Engineer: A lone aspartate sits in a loop at this largely hydrophobic, helical site on a bacterial DUF2203 family protein.

The target sequence: MSFRFDRHYTVAQAQALLPRVQQTLARLRELRKAINRFNSQVTRQFPLGFDLGGPALHRHIRRQLEWEDILRNLDDQCIIVRDLDRGLVDFPSLREGREVFLCWEEGEPQIAYWHDLDAGYAGRQPL

The starting nanobody: QVQLAETGGGLVQPGGARTLSCAASESFAKFLQVGWYRQAPGKPRELVAEIGGNGEAYYGDSLKGRFTISRDNAANTVNLQMNNLAPEDTALYYCNAVKFEDFRLVIYWGQGTQVTVSS

The two are predicted to dock like this:
């Protein structure tokens, strides 16, 4: 029987990652805000003929590259961000030989819940 | 969608020169900016050079004087001339192009062409 994920976390391993995950979520939110703000500015200003090139466009490209790099790194680690605003994160794990998700929402002091791969947040259960 | 294709990569001896070329599936006149970025293993992708529709070129700080970006409107290519290459220039070189469409900026990337400078 093959697993869906290449990496599985114990509760302790996932717990140890939470400070890094919190920093990553904050950075993703910062990047999203800056990217959206620049896109809105361009949408308003481009039809008016403003020059949008140079340093501002380079910063925008660099932000998009960083966003993609962060998502790739999370994917490589099998860390799943379900909802960036809520900070809802799933970690693949094994429970009695079966793949499950350890479920954490930012604000919770520790990893305390799990759910089946198909169940989602609403179906999560205490460890 | 827009496709970008890089050519000109390969092995180069230190001190050597090489020209990279980027071709697009549509006219470069439709883009706000076309440029070259590079990525060495384990490092972030960094700006090498860019050229806007008005012909103004802009370069990464460490690359001034050695690299030149130009447009060839007849061939519909954007070229990067690289001179005096050193091992630290070894990287995957990507063409990119920026277009305003559907009320937003869209950034297109090529697949990259490897430049390897032997030590």
């Amino acid at each position: 029987m093959s697993f869906r994920f290449d990496r599985h976390y114990t509760v302790a391993q996932a717990q140890a990652l939470l400070p890094r995950v919190q920093q990553t979520l904050a950075r993703l939110r910062e990047l999203r805000k800056a990217i959206n703000r620049f896109n809105s500015q361009v949408t308003r200003q481009f039809p008016l003929g403003f020059d949008l090139g140079g340093p501002a466009l380079h910063r925008h490209i660099r932000r998009q590259l960083e966003w993609e790099d962060i998502l790739r790194n999370l994917d490589d680690q099998c860390i799943i961000v379900r909802d960036l605003d809520r900070g809802l994160v799933d970690f693949p794990s094994l429970r009695e030989g079966r793949e499950v998700f350890l479920c954490w929402e930012e604000g919770e002091p520790q990893i305390a819940y799990w759910h089946d791969l198909d169940a989602g947040y609403a179906g999560r259960q205490p460890l | 969608q827009v496709q970008l294709a890089e050519t000109g990569g390969g092995l180069v001896q230190p001190g050597g020169a090489r020209t990279l070329s980027c071709a697009a599936s549509e006219s470069f006149a439709k883009f706000l900016q076309v440029g070259w970025y590079r990525q060495a293993p384990g490092k972030p992708r960094e700006l090498v050079a860019e050229i806007g529709g008005n012909g103004e070129a802009y370069y990464g700080d460490s690359l001034k004087g050695r690299f030149t970006i130009s447009r060839d409107n007849a061939a519909n290519t954007v070229n990067l001339q690289m001179n005096n290459l050193a091992p630290e220039d070894t990287a995957l070189y990507y063409c990119n192009a920026v277009k305003f469409e559907d009320f937003r900026l869209v950034i297109y990337w090529g697949q990259g062409t490897q430049v390897t400078v032997s030590s």

How do they meet?

Analyst: The structures, and the effect of every swap, are computed rather than measured. Numbering runs sequentially along each chain, and residues are the binder's unless I call them the target's. In CDR3, Phe100 and Leu105 cover the target helix bearing Phe38, Val42, Thr43 and Phe46. Framework residues Tyr37, Arg45, Leu47 and Trp109 lie along target His58, Ile61 and Leu65.

Engineer: How's binding affected by p.Leu32Asn?

Analyst: Positively, in the prediction, so the swap stays. This CDR1 position rests against target Phe46 either way. Elsewhere, Glu50 gains a hydrogen bond to the backbone of target Gly54, while Arg104 and the Leu105 backbone engage target Asn39. A compact polar side chain may let the neighbouring loops settle.

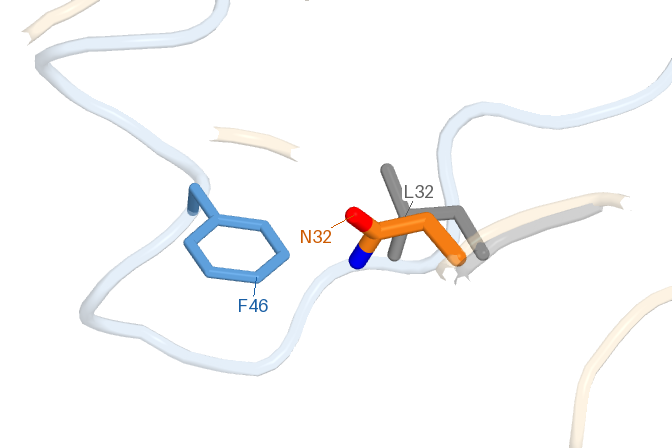
The p.Leu32Asn swap, with the old side chain gray, the new one orange and target Phe46 blue. Here and below, any dashes link polar atoms that lie close in one sampled model; the text follows the consensus of the predictions, so the two can differ.

Engineer: Should p.Tyr58Lys + p.Phe100Leu + p.Ile107Leu be avoided?

Analyst: Yes, predicted binding drops. Lys58 trades packing against target Gly54 and Pro55 for a salt bridge to target Asp51, which also ends up near the like-charged Glu56. Leu100 keeps target Phe46 but leaves target Val42 and Thr43, and Leu107 packs as isoleucine does. The effects can't be separated.

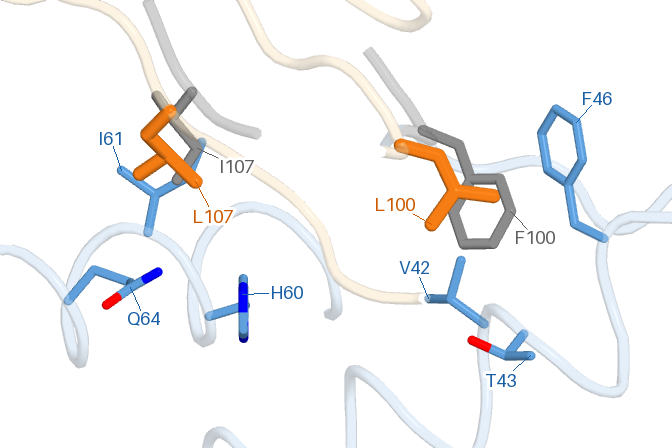
The p.Phe100Leu + p.Ile107Leu swaps with target Val42, Thr43, Phe46, His60, Ile61 and Gln64.

Engineer: Does binding survive p.Asn32Tyr intact?

Analyst: No, it's predicted to weaken. Tyrosine still meets target Phe46, but the binder shifts. Glu50, Phe100 and Arg104 lose target Gly54, Thr43 and Asn39 respectively, although Tyr37 gains target Leu65. The ring seems to fit only at a cost elsewhere.

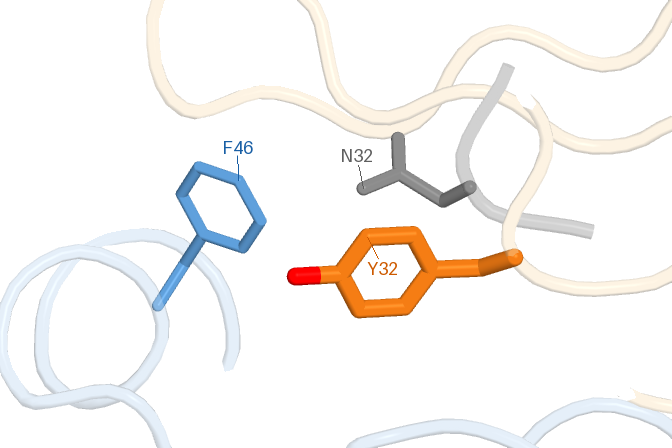
The p.Asn32Tyr swap beside target Phe46.

Engineer: Is p.Tyr58Thr + p.Phe100Arg + p.Ile107Phe predicted to improve on the best design so far?

Analyst: No, it's a large step backward. The variant can't be placed reliably, so its contacts are unknown. Putting a charge where Phe100 covers target Val42 and Phe46 is one plausible cause, but the other swaps may contribute.

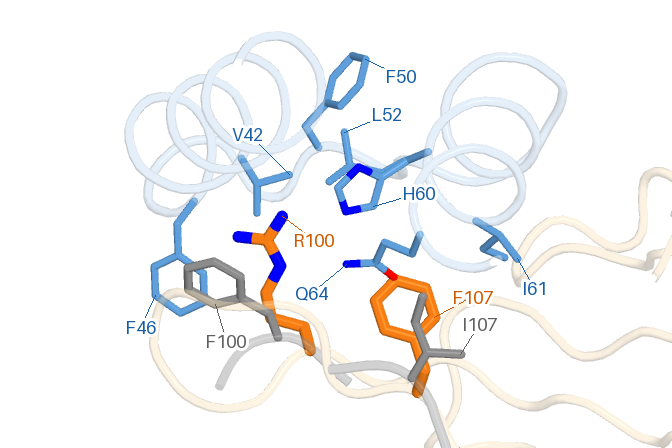
The p.Phe100Arg + p.Ile107Phe swaps with target residues including Val42, Phe46, Ile61 and Gln64.

Engineer: Is p.Gln33Val + p.Glu56Arg an upgrade?

Analyst: Yes, a predicted upgrade, and both swaps carry forward. Val33 in CDR1 keeps target Leu57 and exchanges target Gly53 for target Leu52, a natural hydrophobic partner. In CDR2, Glu56 has no stable contact, whereas Arg56 forms a salt bridge with target Asp51. Either or both could explain the gain.

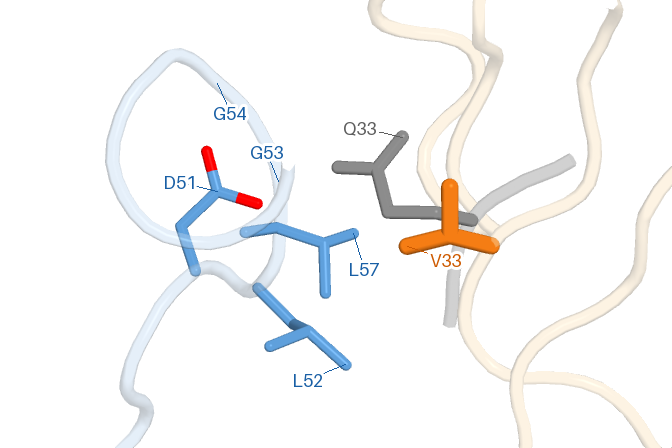
The p.Gln33Val swap with target Asp51, Leu52, Gly53, Gly54 and Leu57.

Engineer: How's binding affected by p.Gly52Thr + p.Ala57Ile + p.Phe103Gly?

Analyst: Positively, as modelled, making this the best design so far. Where glycine offers no lasting contact, Thr52 hydrogen-bonds to target Asp51 and rests on target Gly53. Position 57 stays off the interface, and Gly103 keeps the backbone bond to target Thr43 without the ring's packing. Glu50 takes over target His58 from Tyr37, and Asn54 now bonds to target Asp51 through its backbone. The credit belongs to the combination.

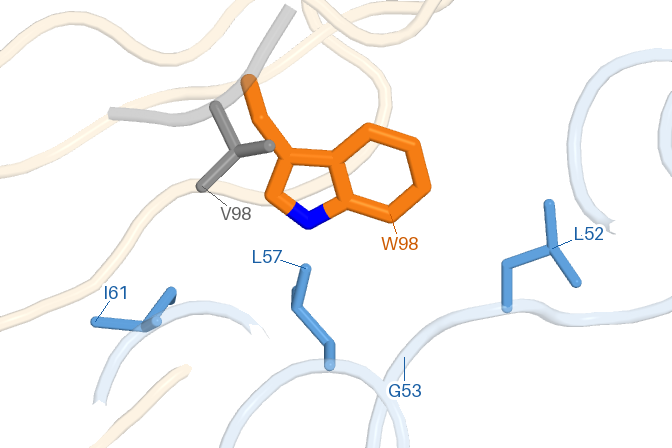
The p.Val98Trp swap with target Leu52, Gly53, Leu57 and Ile61.

Engineer: And p.Tyr58Glu + p.Val98Trp, which comes just before those three swaps: should it be avoided?

Analyst: Yes, predicted binding drops sharply against the design that has just gained Val33 and Arg56, and no dependable pose emerges. Tryptophan may crowd target Leu57 where Val98 fits, while Glu58 replaces a ring lying on target Gly54 and Pro55 with an acid near target Asp51. That pair is discarded, and p.Gly52Thr + p.Ala57Ile + p.Phe103Gly goes forward.

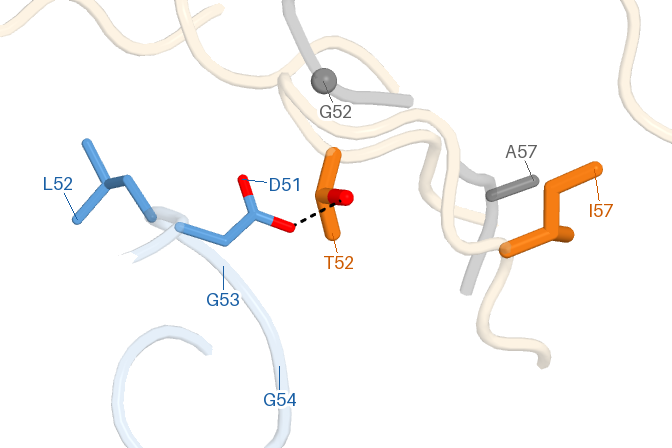
The p.Gly52Thr + p.Ala57Ile swaps with target Asp51, Leu52, Gly53 and Gly54.

Engineer: Does binding survive p.Thr52Tyr + p.Phe100Asp intact?

Analyst: No, it's predicted to weaken greatly. Tyr52 reaches target Leu57 and the backbone of target Gly53, but gives up threonine's hydrogen bond to target Asp51. Val33, Glu50 and Asn54 also lose contacts with that loop. Asp100 only grazes target Phe46, and a carboxylate probably suits that oily patch poorly.

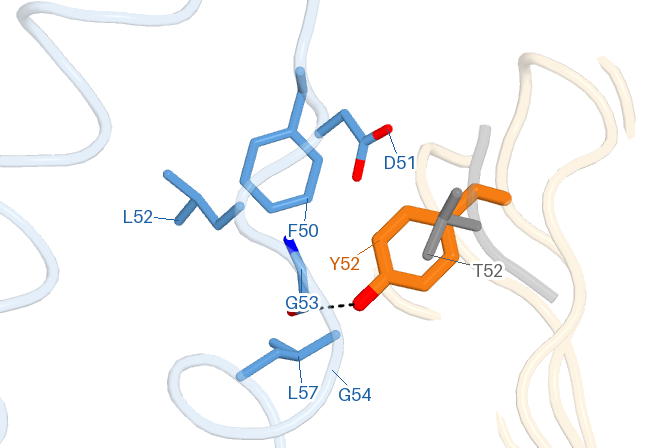
The p.Thr52Tyr swap with target Phe50 through Gly54 and Leu57.

Engineer: With the newer swaps in place, is p.Asn32Tyr predicted to be an improvement?

Analyst: No, a step backward. Tyrosine keeps asparagine's packing against target Phe46 and Leu52 and adds hydrogen bonds to the backbone of target Phe50 and Leu52. However, Glu50 cedes target His58 to Tyr37, and Tyr58 replaces Thr52 against target Gly53. Again, the bulk appears to disturb other contacts.

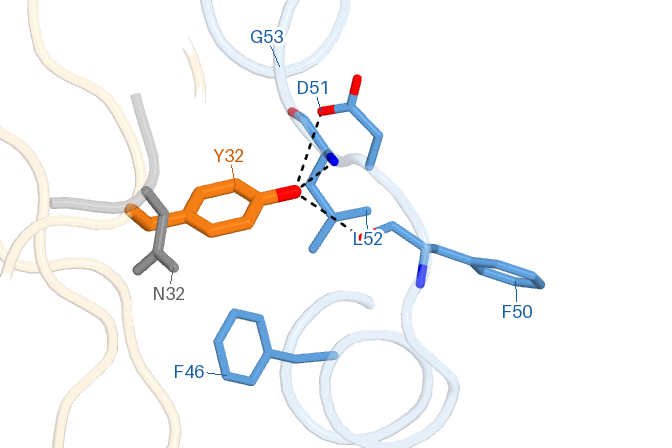
The p.Asn32Tyr swap with target Phe46 and Phe50 through Gly53.

Engineer: Is p.Val33Ile + p.Glu50His an upgrade?

Analyst: No, a predicted downgrade. Ile33 touches the same target leucines as valine. His50 keeps the bond to target Gly54 but moves from target His58 to target Leu57. Thr52, Asn54 and Tyr58 lose contacts, which Arg56 bridging to target Asp51 and Tyr37 returning to target His58 apparently don't offset.

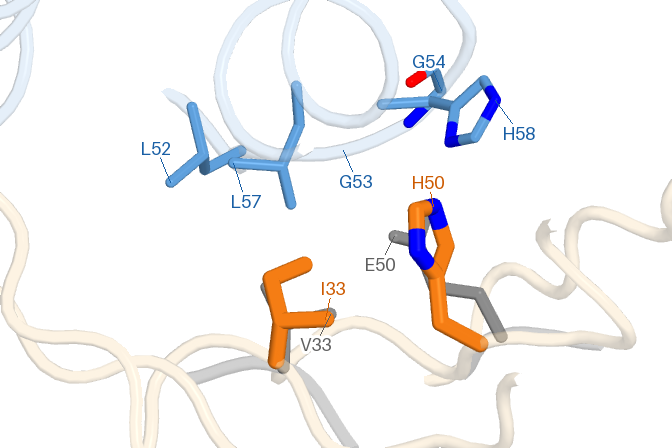
The p.Val33Ile + p.Glu50His swaps with target Leu52, Gly53, Gly54, Leu57 and His58.

Engineer: How's binding affected by p.Ala29Leu + p.Asn54Gly + p.Phe100Ile?

Analyst: It isn't, really, in the prediction, so the best design so far stands. Position 29 makes no stable contact either way. Gly54 keeps the bond to target Asp51, which needs only backbone. Ile100 holds target Phe46 and exchanges target Val42 and Thr43 for target Leu52.

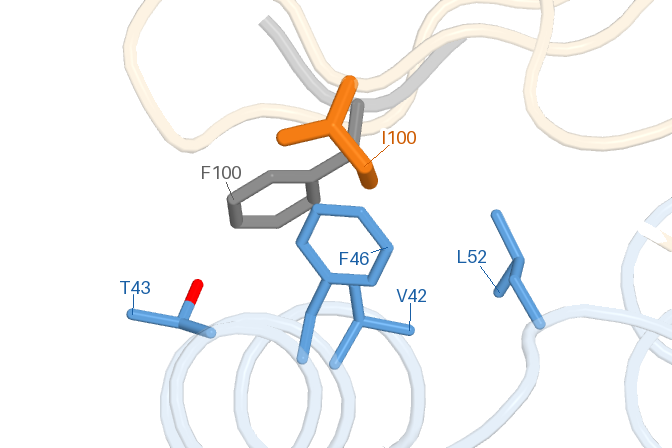
The p.Phe100Ile swap with target Val42, Thr43, Phe46 and Leu52.

Engineer: Should p.Gly53Glu + p.Leu105Thr be avoided?

Analyst: Yes, expected binding falls steeply, with no trustworthy pose to inspect. The binder's Gly53 bonds through its backbone to target Asp51, so glutamate there might be repelled. Threonine is shorter and more polar than Leu105, and may cover target Phe38, Val42 and Leu52 poorly.

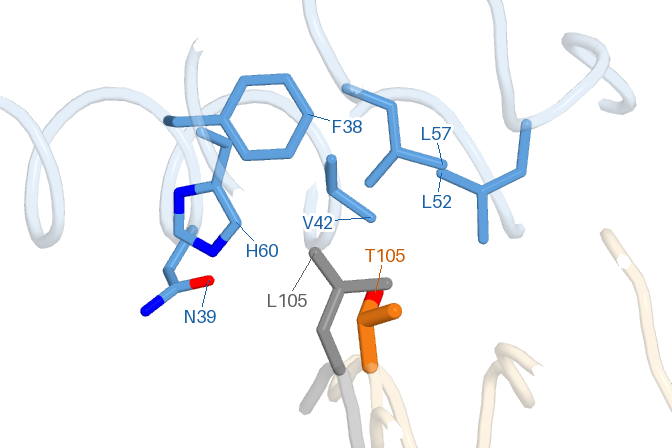
The p.Leu105Thr swap laid onto the earlier design's pose, with target residues including Phe38, Val42 and Leu52.

Engineer: Does binding survive p.Phe100Ile alone?

Analyst: Yes, it's predicted to stay about the same, and the swap isn't kept. Isoleucine again covers target Phe46 and Leu52 while leaving target Val42 and Thr43, and Leu105 slips off target Phe38. This suggests position 100 doesn't require an aromatic ring.

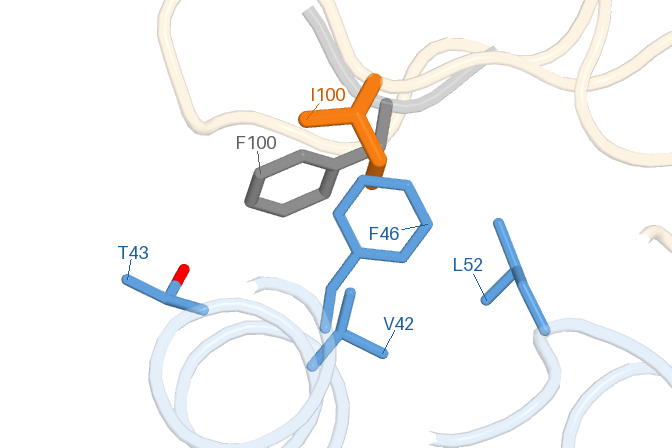
The p.Phe100Ile swap among target Val42, Thr43, Phe46 and Leu52.

Engineer: Is p.Gly103His + p.Ile107Val predicted to improve on the best design so far?

Analyst: No, it's roughly equal. His103 only brushes target Thr43, without glycine's backbone bond. Val107 sits against target Ile61, where isoleucine skims target His60, Ile61 and Gln64, and Leu105 loses target Phe38. Both swapped CDR3 positions seem to have some latitude.

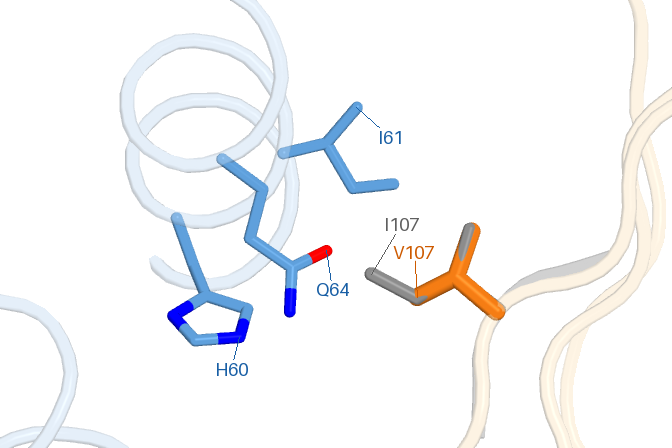
The p.Ile107Val swap with target His60, Ile61 and Gln64.

Engineer: Is p.Glu50His + p.Leu105Trp + p.Ile107Tyr an upgrade?

Analyst: No, a large predicted downgrade. Trp105 adds target Phe46 to leucine's partners, and Tyr107 packs more closely and hydrogen-bonds to target His60. But His50 lacks glutamate's bonds to target Gly54 and His58, and Asn32 and Asn54 lose contacts with the target loop. Extra aromatic packing apparently can't compensate.

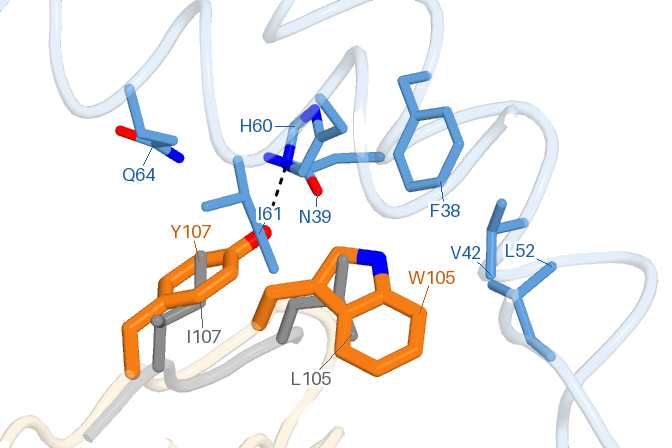
The p.Leu105Trp + p.Ile107Tyr swaps with target residues including Phe38, Val42, His60 and Ile61.

Engineer: How's binding affected by p.Gly53Ala + p.Phe100Tyr + p.Gly103Val?

Analyst: Hardly at all, as computed, so nothing carries forward. Tyr100 covers the same target residues as phenylalanine. Ala53 and Val103 lose the backbone bonds to target Asp51 and Thr43, while Arg56 regains its salt bridge with target Asp51, perhaps balancing the loss.

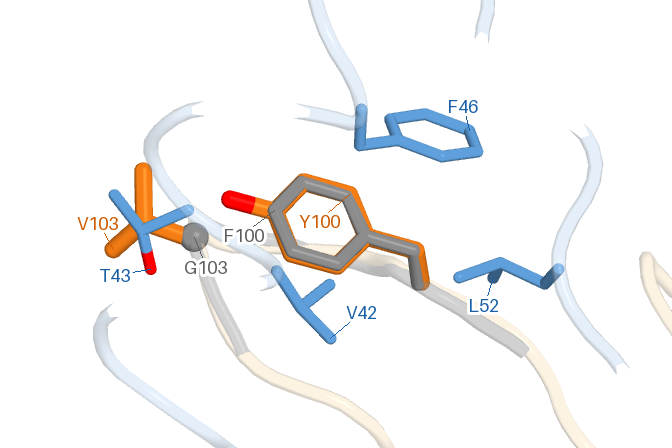
The p.Phe100Tyr + p.Gly103Val swaps with target Val42, Thr43, Phe46 and Leu52.

Engineer: Should p.Glu50Gln + p.Thr52Arg + p.Val98Ile be avoided?

Analyst: Yes, modelled binding drops a long way. Arg52 forms a salt bridge with target Asp51, and Ile98 meets target Leu57 and Ile61 more fully than valine. Yet Gln50 and Tyr58 let go of target His58, and Asn54 leaves target Asp51. The long arginine may displace the closer polar contacts, though it isn't tried alone.

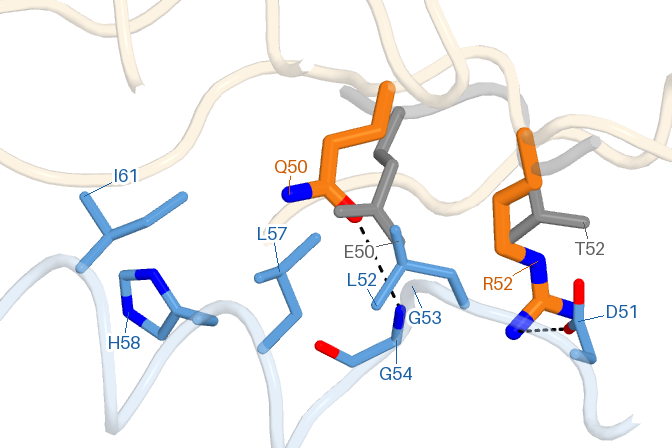
The p.Glu50Gln + p.Thr52Arg swaps with target residues including Asp51, Gly53, Gly54 and His58.

Engineer: Does binding survive p.Arg56His + p.Leu105Pro + p.Ile107Gly intact?

Analyst: No, it's expected to weaken severely. His56 hydrogen-bonds to target Asp51, which arginine now only grazes, but Asn54 loses its backbone bond there. Pro105 keeps target Phe38 and Val42 without reaching target Leu52, and Gly107 loses isoleucine's light contacts. Proline and glycine might also reshape CDR3.

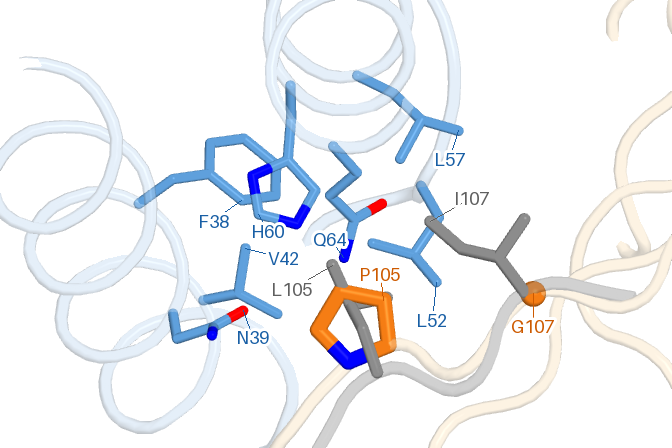
The p.Leu105Pro + p.Ile107Gly swaps with target residues including Phe38, Val42, Leu52 and His60.

Engineer: Which design comes out best overall?

Analyst: The one carrying p.Leu32Asn + p.Gln33Val + p.Gly52Thr + p.Glu56Arg + p.Ala57Ile + p.Phe103Gly. It's predicted to bind far better than the start, with moderate confidence in the interface.

Its sequence: QVQLAETGGGLVQPGGARTLSCAASESFAKFNVVGWYRQAPGKPRELVAEITGNGRIYYGDSLKGRFTISRDNAANTVNLQMNNLAPEDTALYYCNAVKFEDGRLVIYWGQGTQVTVSS

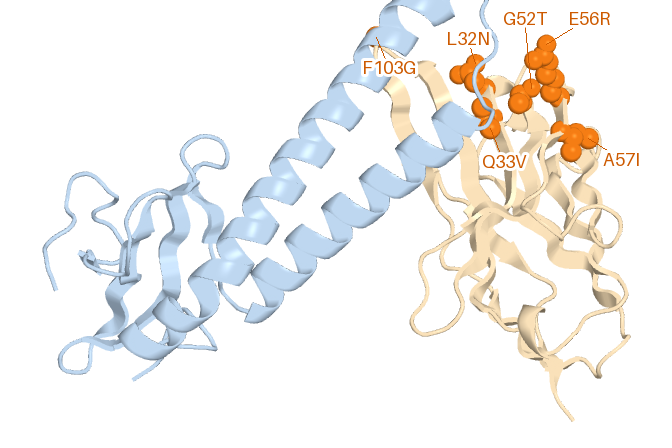
The whole final complex, with the target pale blue, the binder pale orange and side chains that differ from the start as orange spheres.

Engineer: What does this target want from a binder?

Analyst: The predictions favor a polar CDR2 beside hydrophobic packing. Thr52 and the backbone at 53 and 54 engage target Asp51, Glu50 links target Gly54 and His58, and Tyr58 lies over target Pro55. Val33 meets target Leu52 and Leu57, and Leu105 covers target Phe38, Val42 and Leu52. Against target Phe46, position 100 accepts phenylalanine, isoleucine or tyrosine, while position 32 does better with asparagine than with leucine or tyrosine. The framework, including Tyr37 and Trp109, covers target Ile61 and Leu65.

They disfavor variants with a charge at 100, a large residue at 52, an acid at 53, or a replacement for Glu50, Tyr58, Val98 or Leu105. Those warnings all come from combined swaps, so each is tentative. Throughout, a new salt bridge or a bigger ring often accompanies weaker predicted binding when existing contacts with target Asp51 through His58 are lost.